# Reshaping a nanobody's interface with a DUF2528 protein

The target is a DUF2528 family protein from Gammaproteobacteria.

Target sequence: MEIITEQDAFFLVALSASEESSLIELRWEFEKWDHNSIEVTTIIESLIKDGTILLSEREGESFNDYSVNDSLAIAVTWSKSESWNTILFLTEAGDQRWKSEDWGITTMRAKHLMFSNKGSVTHVQ

Starting nanobody, numbered sequentially along its chain: DVQLVESGGGLVQAGGSLRVSCAASGRRSSHLNMGWFRQAPGKEREFVAAIRWLFGDTYYADSVKGRFTISRDSAKNTVYLQMNSLKPEDTAVYYCAADRKFYIDLVNYPSIYRYWGQGTQVTVSS

All structures and binding changes described here are computational predictions, not experimental observations.

## Step 1: W53E + F55W + I104P + S111R

In the binder's CDR2, W53 rests against target W98, and F55 against the target helix carrying T107, A110 and K111. In CDR3, I104 touches target F115, while S111 has no lasting partner.

Together, the mutations are predicted to stabilize the complex, and this variant becomes the baseline. E53 hydrogen-bonds to target W98. W55 keeps the helix contacts, reaches target M114 and hydrogen-bonds to target E101. P104 stays on target F115, and R111 grazes target V124. Elsewhere, binder K101 gains a salt bridge to target E19, while binder S30, R52 and L54 lose contacts. Tryptophan's larger ring and NH donor plausibly suit this partly polar patch, but no single mutation can be credited.

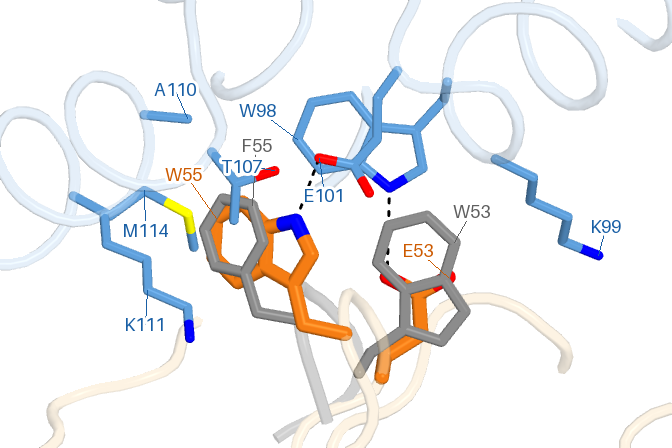
F55W and W53E, with old side chains in gray, new ones in orange, and target residues including W98, E101, K111 and M114 in blue. In every panel, a dashed line is a polar contact in that particular model; the description keeps to bonds found in a majority of the models.

## Step 2: H31N

H31, in the binder's CDR1, lies against target D95 and hydrogen-bonds to it.

Predicted affinity rises, and H31N joins the baseline. Asparagine keeps the hydrogen bond without the packing. This suggests that the site needs a donor more than a ring, and that a compact amide supplies one more comfortably.

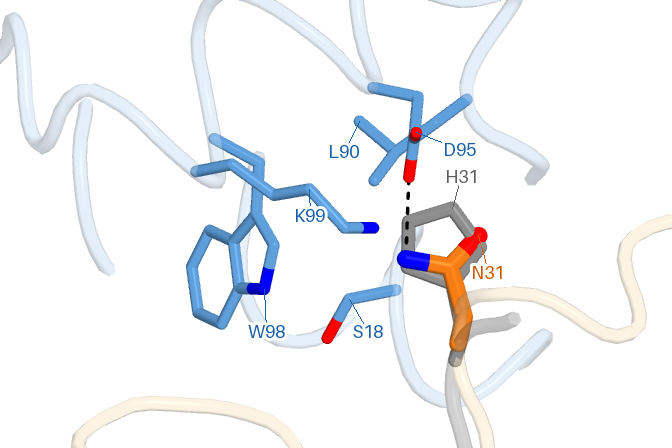
H31N beside target D95, W98 and K99.

## Step 3: N33D + R52D + D99G

Binder N33 and D99 make no persistent contact with the target. Binder R52 touches target F115 in the current baseline, although that contact varies between models.

The combination is predicted to be beneficial and is carried forward. None of the new residues engages the target steadily. Binder R28 gains a hydrogen bond to the backbone of target S18, and binder D1 no longer sits near the like-charged target E61. Binder K101, however, loses polar links to target E19 and S21. The benefit may be indirect, perhaps arising from how the loops settle.

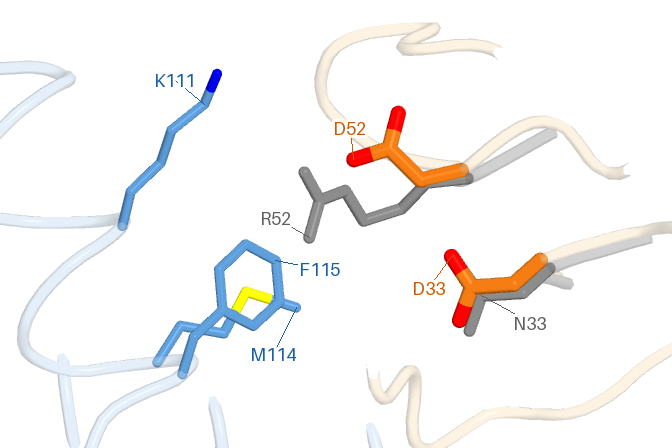
R52D and N33D, shown with target K111, M114 and F115.

## Step 4: R114S

Binder R114, in CDR3, sits close to target R58, placing positive charges side by side.

The serine variant is expected to be a weaker binder, so the baseline stands. S114 has no regular partner, while binder S30 gains a hydrogen bond to target K99 and binder L106 meets target V121. These contacts do not explain the loss: removing an apparent repulsion is no guarantee of improvement.

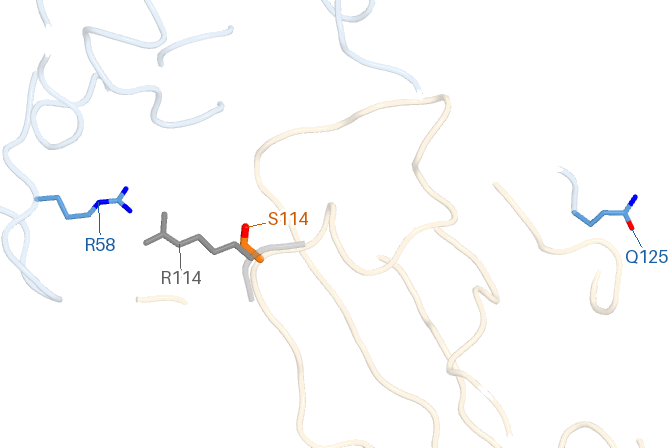
R114S with target R58 and Q125.

## Step 5: S30T + E53L + R114V

Binder S30 brushes target D95 and K99, binder E53 hydrogen-bonds to target W98, and binder R114 neighbors target R58.

Predicted affinity falls sharply, and the mutations are dropped. T30 hydrogen-bonds to target D95 and K99, but L53 only skims target W98 and K99. Binder W55 loses packing with target E101 and A110, and binder F102 leaves target F115 for L15 and E19. Loosening these aromatic contacts may outweigh the new bonds, though the mutations' separate effects are unknown.

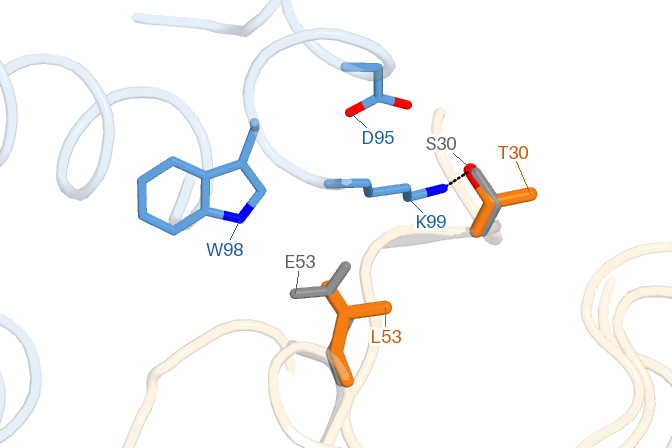
S30T and E53L near target D95, W98 and K99.

## Step 6: F102I + P104A

Binder F102 and P104 both lean on target F115.

This pair is predicted to destabilize the complex severely and is not kept. The variant has no reliably modeled binding position, so its contacts cannot be read. Phenylalanine and proline rings both fit well against aromatic faces, and isoleucine and alanine may fail to reproduce that fit. Removing proline could also loosen the loop.

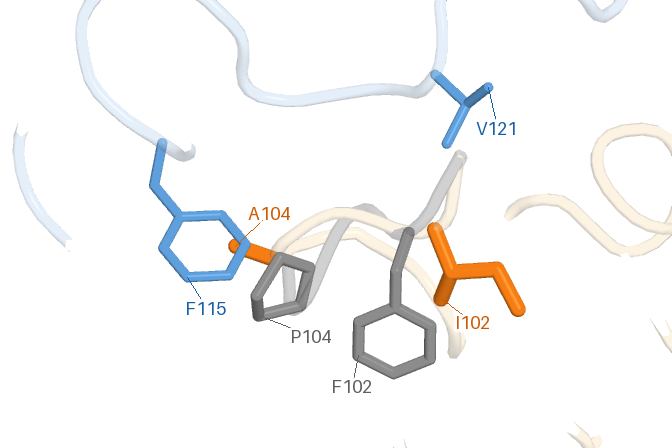
F102I and P104A with target F115 and V121.

## Step 7: R28N

Binder R28 forms a salt bridge with target E20, hydrogen-bonds to the backbone of target S18, and lies against target S18, E20 and F89.

The mutation is predicted to be strongly deleterious, and the baseline keeps arginine. N28 manages only a hydrogen bond to target E20, and binder I112 loses touch with target V124. Short and neutral, asparagine probably lacks both the charge to pair with the acid and the reach to cover the surrounding surface.

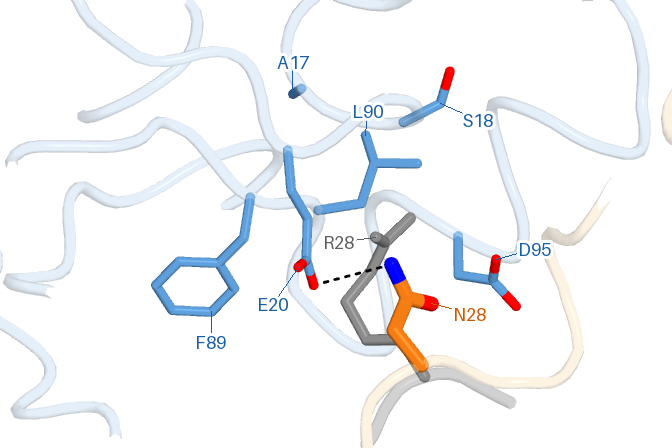
R28N among target S18, E20, F89 and L90.

## Step 8: R28K + S30L + E53N + R100M

In the baseline, binder R28 engages target S18, E20 and F89, while binder S30 lightly touches target D95 and K99. Binder E53 bonds to target W98. Binder R100 lies along target E19 and E20, forming a salt bridge with the latter.

A much weaker binder is expected, and the baseline is unchanged. The modeled arrangement is too uncertain to assign contacts. Methionine cannot form a salt bridge, and lysine lacks arginine's broad hydrogen-bonding group, so a poorer hold around target E20 is plausible. Any of the mutations could contribute.

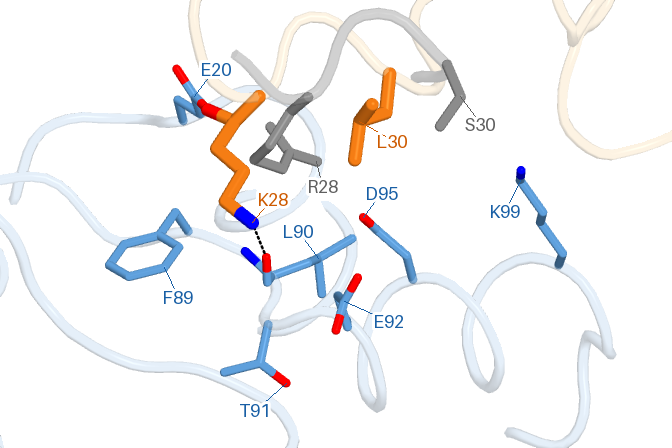
R28K and S30L, shown with target E20, F89, D95 and K99.

## Step 9: R100Y + P104N + I112F

These mutations all lie in the binder's CDR3, where R100 contacts target E19 and E20, P104 contacts target F115, and I112 contacts target V124.

Predicted affinity falls steeply, so the set is discarded. The nanobody docks differently: Y100 touches target E19 with no salt bridge to E20, N104 meets and hydrogen-bonds to target E101, and F112 settles on target M114 and F115. The new contacts apparently cannot make up for the arrangement they replace.

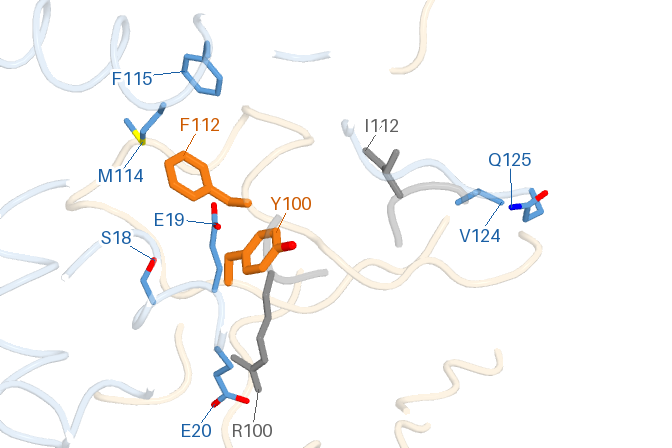
R100Y and I112F with target E19, E20, M114, F115 and V124.

## Step 10: R27E

Binder R27 forms salt bridges with target E20 and D65 and rests against target F63.

The charge reversal is predicted to destabilize the complex greatly, and R27 stays. E27 finds no stable partner, and neighboring binder R28 loses its bond to the backbone of target S18. The acidic patch probably repels glutamate, disturbing the adjacent part of CDR1 as well.

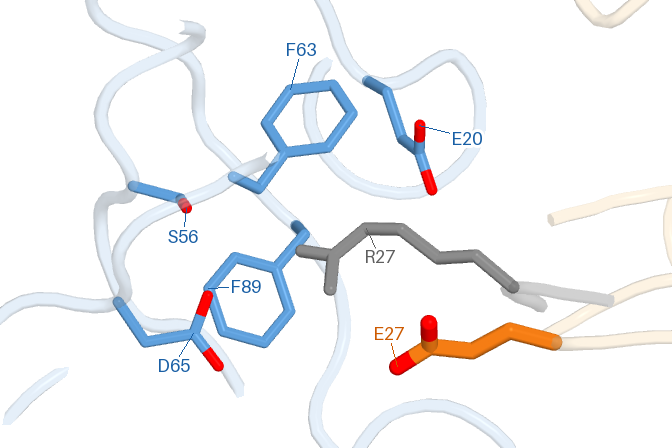
R27E beside target E20, F63 and D65.

## Step 11: R114H

Binder R114, next to the like-charged target R58, changes this time to a mostly neutral ring.

Histidine is predicted to be deleterious and is not adopted. Like serine in step 4, it removes the charge pairing and makes no consistent target contact. The contacts again leave the loss unexplained.

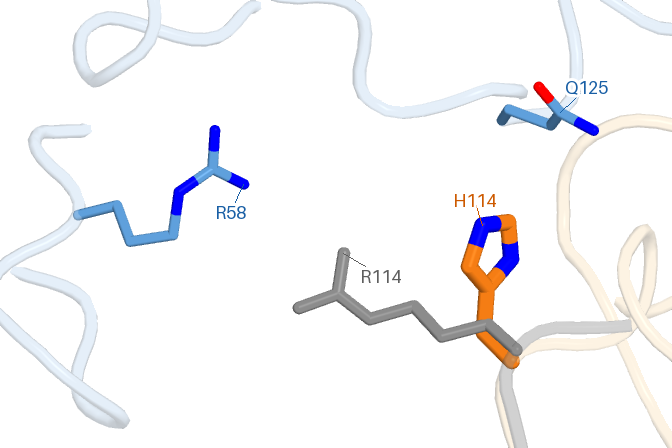
R114H, shown with target R58 and Q125.

## Step 12: S29A + N108G

Neither binder S29 in CDR1 nor binder N108 in CDR3 touches the target consistently.

The variant is expected to be a stronger binder and becomes the baseline. A29 and G108 also lack steady partners, so direct contacts offer no explanation. A change in loop shape or flexibility is possible, from either mutation or both.

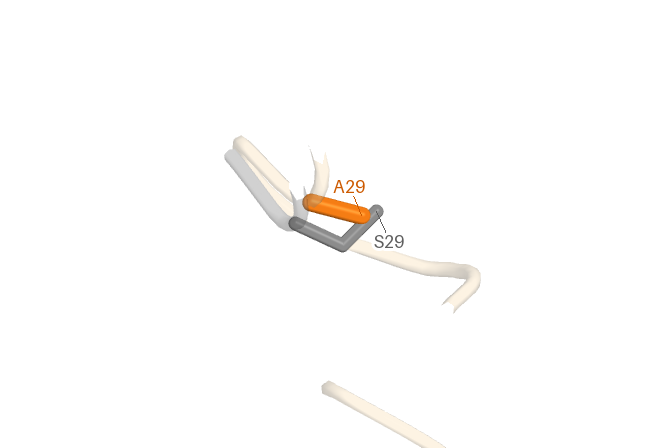
S29A, with no target residue near enough to be drawn.

## Step 13: N31D + F102Y

Binder N31 hydrogen-bonds to target D95, and binder F102 sits against target F115.

Although chemically small, the mutations are predicted to be highly deleterious and are left out. No dependable binding geometry emerges. D31 would replace a donor with a negative charge beside target D95, while Y102 would add a hydroxyl to a nonpolar contact. Either could be responsible.

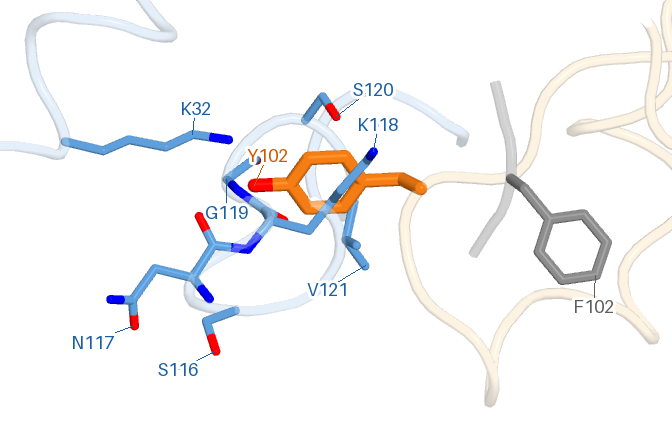
F102Y, with the variant overlaid on the earlier design's pose, near target K32 and S116 through V121.

## Step 14: R111S + R114A

Binder R111 rests on target Q125, and binder R114 remains close to target R58.

The pair is predicted to be roughly neutral, and the baseline is retained. Neither S111 nor A114 holds a target contact. Arginine at binder position 114 is therefore dispensable in at least this setting. The contrast with steps 4 and 11 could reflect alanine itself, the accompanying mutation or the newer baseline.

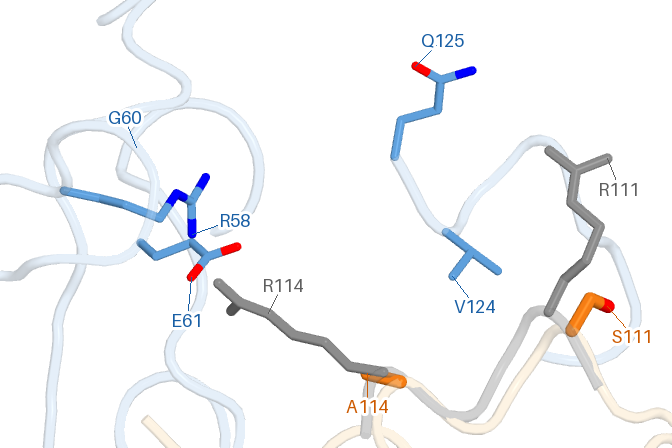
R114A and R111S with target R58, E61, V124 and Q125.

## Step 15: L54F

Binder L54, in CDR2, nestles against target W98.

With phenylalanine, predicted affinity falls, so leucine remains. F54 still touches target W98 and also reaches target E101 and M114, while binder E53 no longer lies near the like-charged target D95. These changes look favorable and do not account for the result. The larger, stiffer ring may fit less comfortably beside binder W55.

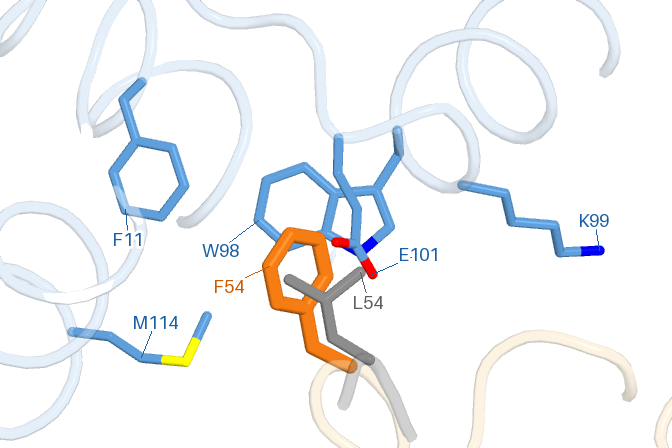
L54F among target F11, W98, E101 and M114.

## The resulting design

The best design overall is the baseline from step 12, carrying S29A + H31N + N33D + R52D + W53E + F55W + D99G + I104P + N108G + S111R. It is expected to be a much stronger binder than the starting nanobody, and its interface is modeled with confidence.

Final sequence: DVQLVESGGGLVQAGGSLRVSCAASGRRASNLDMGWFRQAPGKEREFVAAIDELWGDTYYADSVKGRFTISRDSAKNTVYLQMNSLKPEDTAVYYCAAGRKFYPDLVGYPRIYRYWGQGTQVTVSS

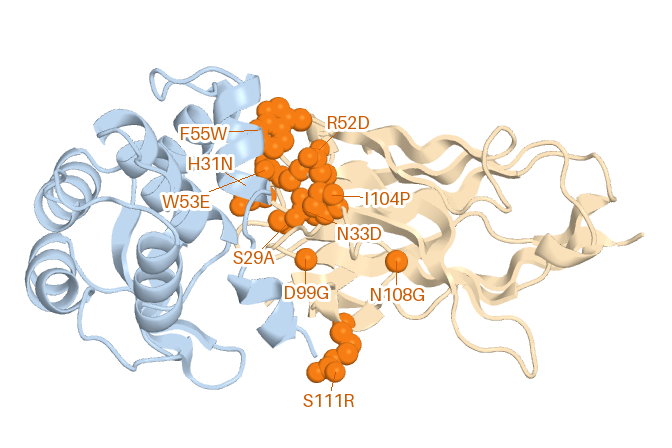
The whole final complex, with the target in pale blue, the binder in pale orange, and side chains that differ from the start as orange spheres.

## What this target wants from a binder

The predictions favor long, positive side chains around target E20. Binder R27 and R28 have the clearest support, since R27E and R28N are each very costly alone. Both combine salt bridges with packing on a target aromatic, F63 and F89 respectively. Binder R100 also pairs with target E20, though it is changed only in combinations. Salt bridges from binder K101 to target E25 and binder D57 to target K111 are present but untested.

Near target D95, the models favor a compact, neutral donor such as binder N31. In CDR2, they favor leucine over phenylalanine at position 54, flanked by E53 and W55, which arrive as part of a group. In the final model, E53 bonds to target W98 and K99, and W55 covers the target helix from T107 to F115. In CDR3, the rings of F102 and P104 lie on target F115, and every combination replacing either fares much worse.

The predictions argue against placing acids at binder positions 27 or, less certainly, 31, against shortening binder R28, and against disturbing the packing around target F115. They also caution against judging by contacts alone: neither extra bulk at binder position 54 nor removing the charge near target R58 improves predicted affinity, whereas some loop mutations with no direct contact do.